Scientist: The target is a C-type lectin domain-containing protein from Clupeocephala: QRMLLKLLSFAAVLTGANPSPQCDLANGWMTYGSNCYKFKSDTRKSWTSARHDCVADGADLVSITSAGENQFVTSNMALIQQSPTGISMWMGGHDSMTEGGWEWTDGSPFRFIHWNAGNPDDYYGEDCLSMLINNGYWNDDNCEYKRGYICLSSNLHTI

The starting antibody Fv, numbered sequentially along each chain, is: VH: EVQLVESGGGLVQPGRSLRLSCAASGFTFSSGGMNWVRQAPGKGLEWVSGIDGSSTMISYADSVQGRFTISRDNGKNSLYLQMNSLRAEDTALYFCAKNGMGGIPGQLFNVWGQGTMVTVSS VL: QSELTQPRSVSGSPGQSVTISCTGSSSDIGDDVLIHWYQQHPGKAPKLLISGNSNRPSGVPDRFSGSKSGNTASLTISGLQAEDEADYYCQSDDGDSEFAVFGTGTDVTVL

Where do they meet?

Colleague: Mostly at target loops, which offer acidic D121, aromatic Y145 and basic R44, K146 and R147. All structures and outcomes here are computed from models of the interface rather than measured.

Scientist: What does G to N at position 103 do in heavy-chain CDR-H3?

Colleague: It comes out about level in the prediction, so the start remains the running best. Glycine only grazes target N119, while asparagine rests against it and hydrogen-bonds to the target A117 backbone, without evident benefit.

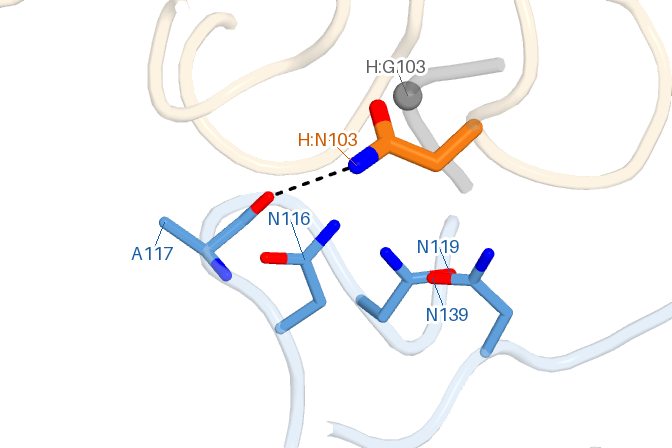
Heavy-chain G to N at position 103, with the old residue gray, the new orange and target residues, including A117 and N119, blue. The close-ups each come from a single predicted structure, whose polar contacts are dashed; the text counts only contacts that most of the models share.

Scientist: And heavy-chain L to V at position 108 with light-chain D to A at position 96?

Colleague: This candidate comes out behind, with no reliably modelled pose. Heavy-chain L108 has no steady contact, but D96 in CDR-L3 forms a salt bridge with target R44. Losing that charge may matter, though neither mutation is tested alone.

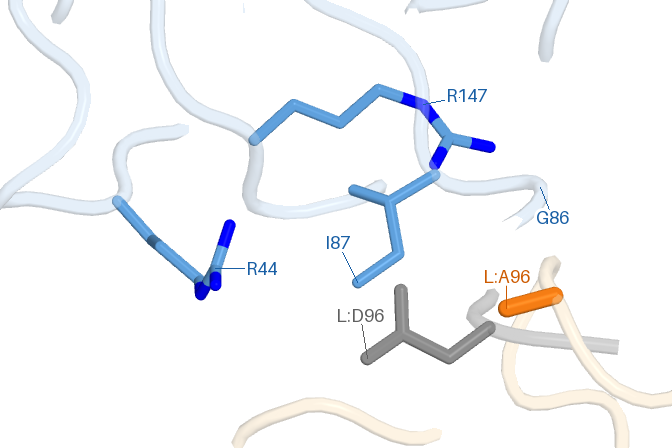
Light-chain D to A at position 96, with target R44 and R147.

Scientist: What about heavy-chain M to V at position 101 with light-chain N to K at position 55?

Colleague: Together they are expected to enhance affinity, and both enter the running best. In CDR-H3, methionine lies against target N142, whereas valine meets target D141. In CDR-L2, lysine turns an idle position into a salt bridge with target E144. Either could contribute.

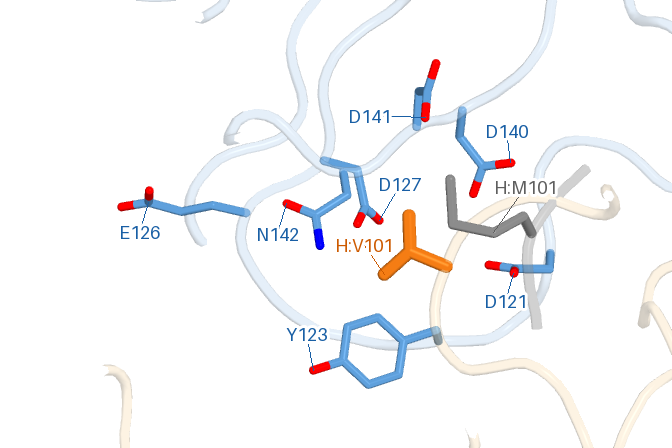
Heavy-chain M to V at position 101, with target D141 and N142.

Scientist: How about heavy-chain S to L at position 31 and Q to R at position 107?

Colleague: They fall behind in the prediction. In CDR-H1, leucine keeps serine's contact with target G118 but trades target D121 for N119. In CDR-H3, glutamine's packing against target Y145 gives way to a positive charge near target R147, suggesting repulsion.

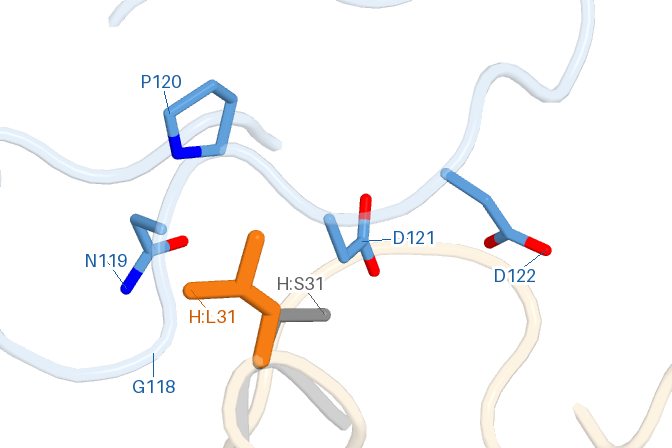
Heavy-chain S to L at position 31, with target G118, N119 and D121.

Scientist: And heavy-chain Q to R at position 107 with light-chain D to S at position 96?

Colleague: That is expected to reduce affinity sharply, and no dependable pose emerges. Light-chain D96 pairs with target R44 and R147 in the running best. Removing an acid while adding a base probably suits this positive patch poorly.

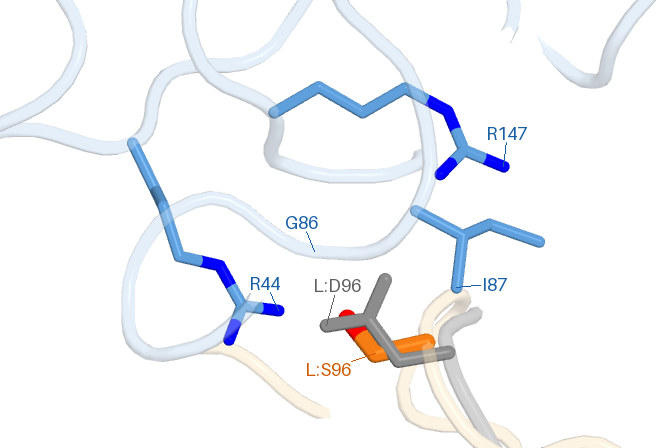
Light-chain D to S at position 96, with target R44 and R147.

Scientist: What of heavy-chain M to D at position 57 with light-chain D to E at position 93?

Colleague: It comes out far behind, its placement uncertain. M57 in CDR-H2 touches target L132, a hydrophobic neighbour unlikely to welcome charge. D93 in CDR-L3 packs against and hydrogen-bonds to target Y145, where glutamate may be too long.

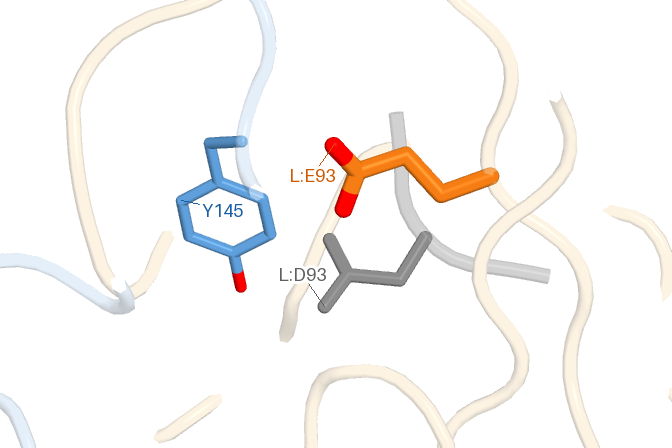
Light-chain D to E at position 93, with target Y145.

Scientist: And heavy-chain S to A at position 31?

Colleague: Predicted affinity hardly moves, so serine stays. Alanine touches the same target residues, G118 and D121, suggesting the hydroxyl matters little.

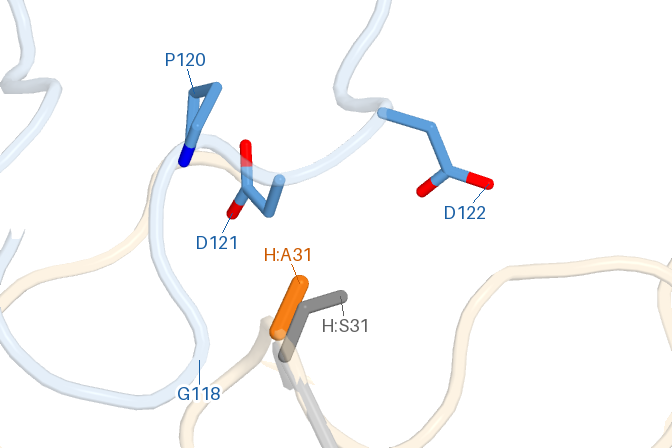
Heavy-chain S to A at position 31, with target G118 and D121.

Scientist: What happens with heavy-chain V to H at position 101?

Colleague: This candidate comes out ahead and becomes the running best. Histidine keeps valine's contact with target D141, reaches target N142 and hydrogen-bonds to target D127. A ring that both packs and donates a hydrogen bond seems to suit this acidic patch.

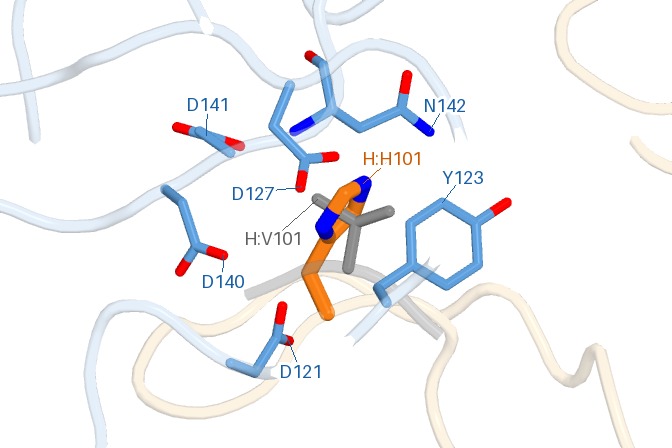
Heavy-chain V to H at position 101, with target D127, D141 and N142.

Scientist: And heavy-chain G to R at position 32 with light-chain E to L at position 98?

Colleague: The pair is expected to reduce affinity. Unlike glycine, the CDR-H1 arginine forms a salt bridge with target D121 and hydrogen-bonds to the target G118 backbone. The CDR-L3 position has no steady contact either way. But the pose shifts, separating heavy-chain H101 from target N142 and breaking light-chain D96's hydrogen bond to the target I87 backbone. Such losses may outweigh the gains.

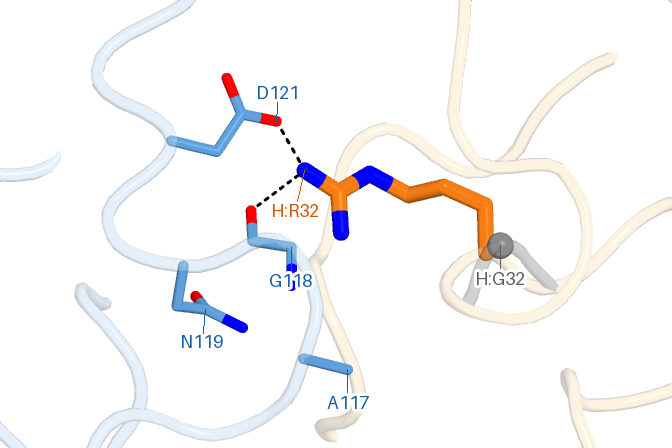
Heavy-chain G to R at position 32, with target G118 and D121 and the old binder laid onto the new pose.

Scientist: How about heavy-chain G to S at position 102 with light-chain G to L at position 95?

Colleague: The prediction puts that far behind, without a trustworthy pose. Both glycines hydrogen-bond through their backbones, the CDR-H3 one to target D121 and the CDR-L3 one to target R147. Side chains may crowd or reshape these loops.

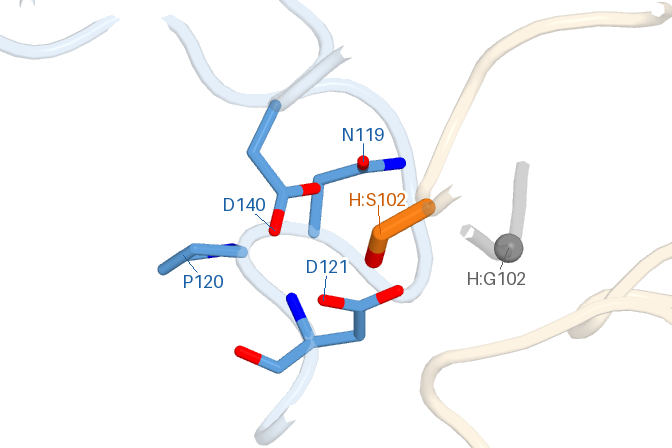
Heavy-chain G to S at position 102, laid onto the earlier pose, with target D121 and D140.

Scientist: And heavy-chain S to R at position 30 with S to N at position 31?

Colleague: It is roughly a tie, so neither is kept. CDR-H1 position 30 only brushes target G118 either way. Asparagine adds packing and a hydrogen bond to the target P120 backbone, with no clear payoff.

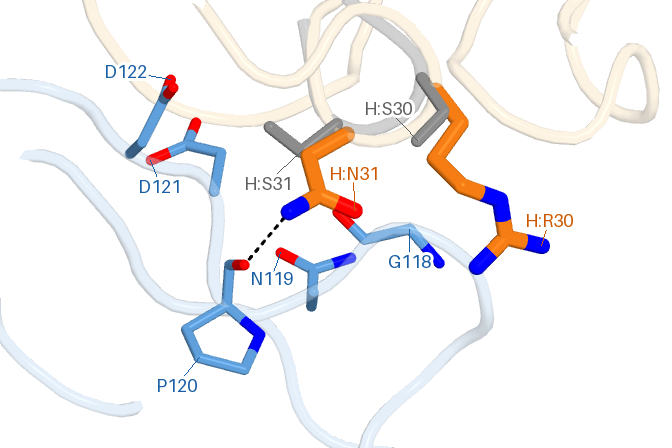
Heavy-chain S to R at position 30 and S to N at position 31, with target G118 and P120.

Scientist: What about heavy-chain N to V at position 110 with light-chain D to W at position 32?

Colleague: They come out ahead in the prediction, and both join the running best. In CDR-H3, valine extends asparagine's contact with target Y123 to neighbouring Y124. In CDR-L1, aspartate by now only skims target R44 and K146, while tryptophan lies against both. Broader packing at either position could explain it.

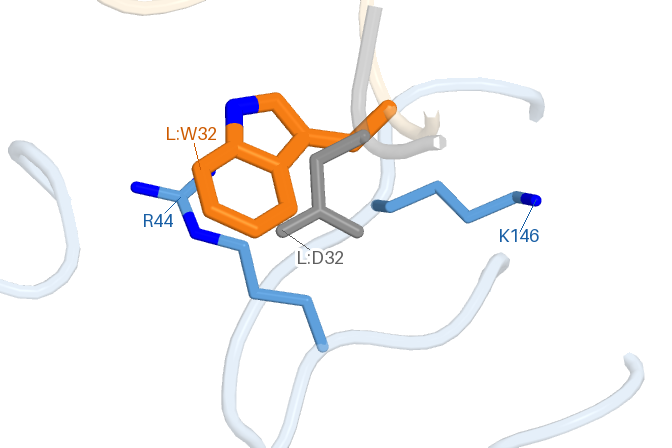
Light-chain D to W at position 32, with target R44 and K146.

Scientist: And heavy-chain S to N at position 31 with light-chain L to Y at position 34?

Colleague: Expected affinity drops steeply, and the pose is unresolved. The asparagine is tolerated in an earlier candidate, so suspicion falls on tyrosine, perhaps too bulky where CDR-L1's leucine fits against target E144 and Y145.

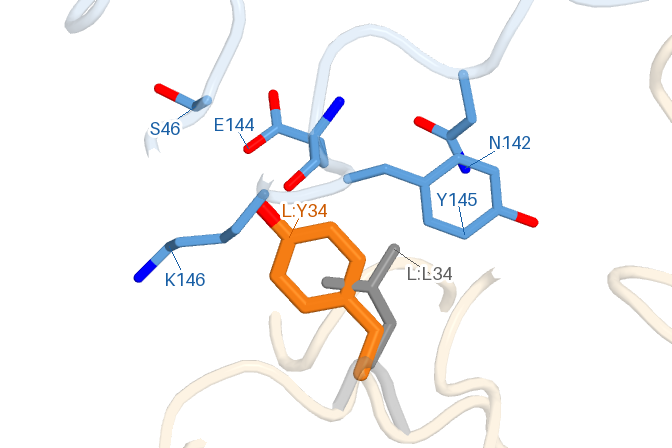
Light-chain L to Y at position 34, laid onto the earlier pose, with target E144 and Y145.

Scientist: What of heavy-chain S to N at position 54 and G to V at position 100?

Colleague: This candidate lands far behind. CDR-H2 position 54 meets target A117 either way, and CDR-H3 position 100 makes only glancing contacts. However, heavy-chain V2 and K98 lose target Y123, and heavy-chain H101 loses target Y124, so the new valine may disturb packing around those rings.

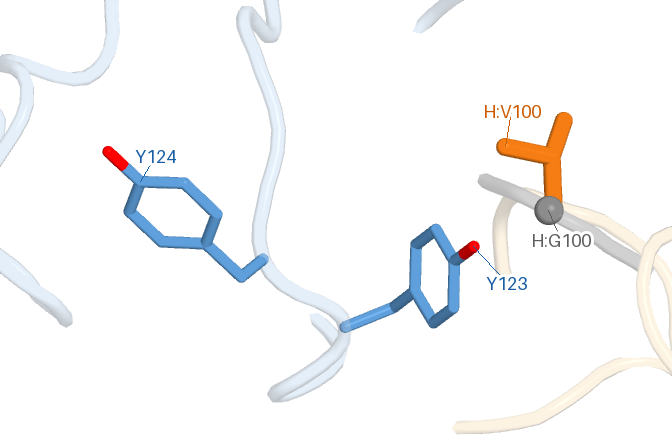
Heavy-chain G to V at position 100, with target Y123 and Y124.

Scientist: Which design leads overall?

Colleague: The one with heavy-chain H101 and V110 and light-chain W32 and K55. It comes out far ahead of the start, with moderate confidence in its predicted interface: VH: EVQLVESGGGLVQPGRSLRLSCAASGFTFSSGGMNWVRQAPGKGLEWVSGIDGSSTMISYADSVQGRFTISRDNGKNSLYLQMNSLRAEDTALYFCAKNGHGGIPGQLFVVWGQGTMVTVSS VL: QSELTQPRSVSGSPGQSVTISCTGSSSDIGDWVLIHWYQQHPGKAPKLLISGNSKRPSGVPDRFSGSKSGNTASLTISGLQAEDEADYYCQSDDGDSEFAVFGTGTDVTVL

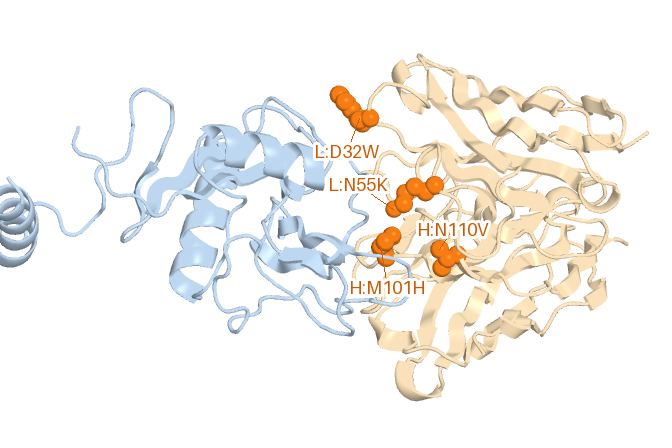
The final complex, with the target pale blue, the binder pale orange and side chains differing from the start as orange spheres.

Scientist: So what does this target want?

Colleague: In the heavy chain, the predictions favor a hydrogen-bonding ring at 101 near target D127, a base at 98 for target D121, and hydrophobic side chains at 108 and 110 around target Y123 and Y124. In the light chain, they favor an acid at 96 for target R44 and R147, a base at 55 for target E144, and a broad aromatic at 32 against target R44 and K146. Heavy-chain Q107 and light-chain L34 and D93 hold target Y145.

Most mutations come in pairs, so individual roles are largely inferred. Still, the predictions disfavor positive charge near target R147, larger side chains around target Y145, and replacing the glycines at heavy-chain 100 and 102 or light-chain 95.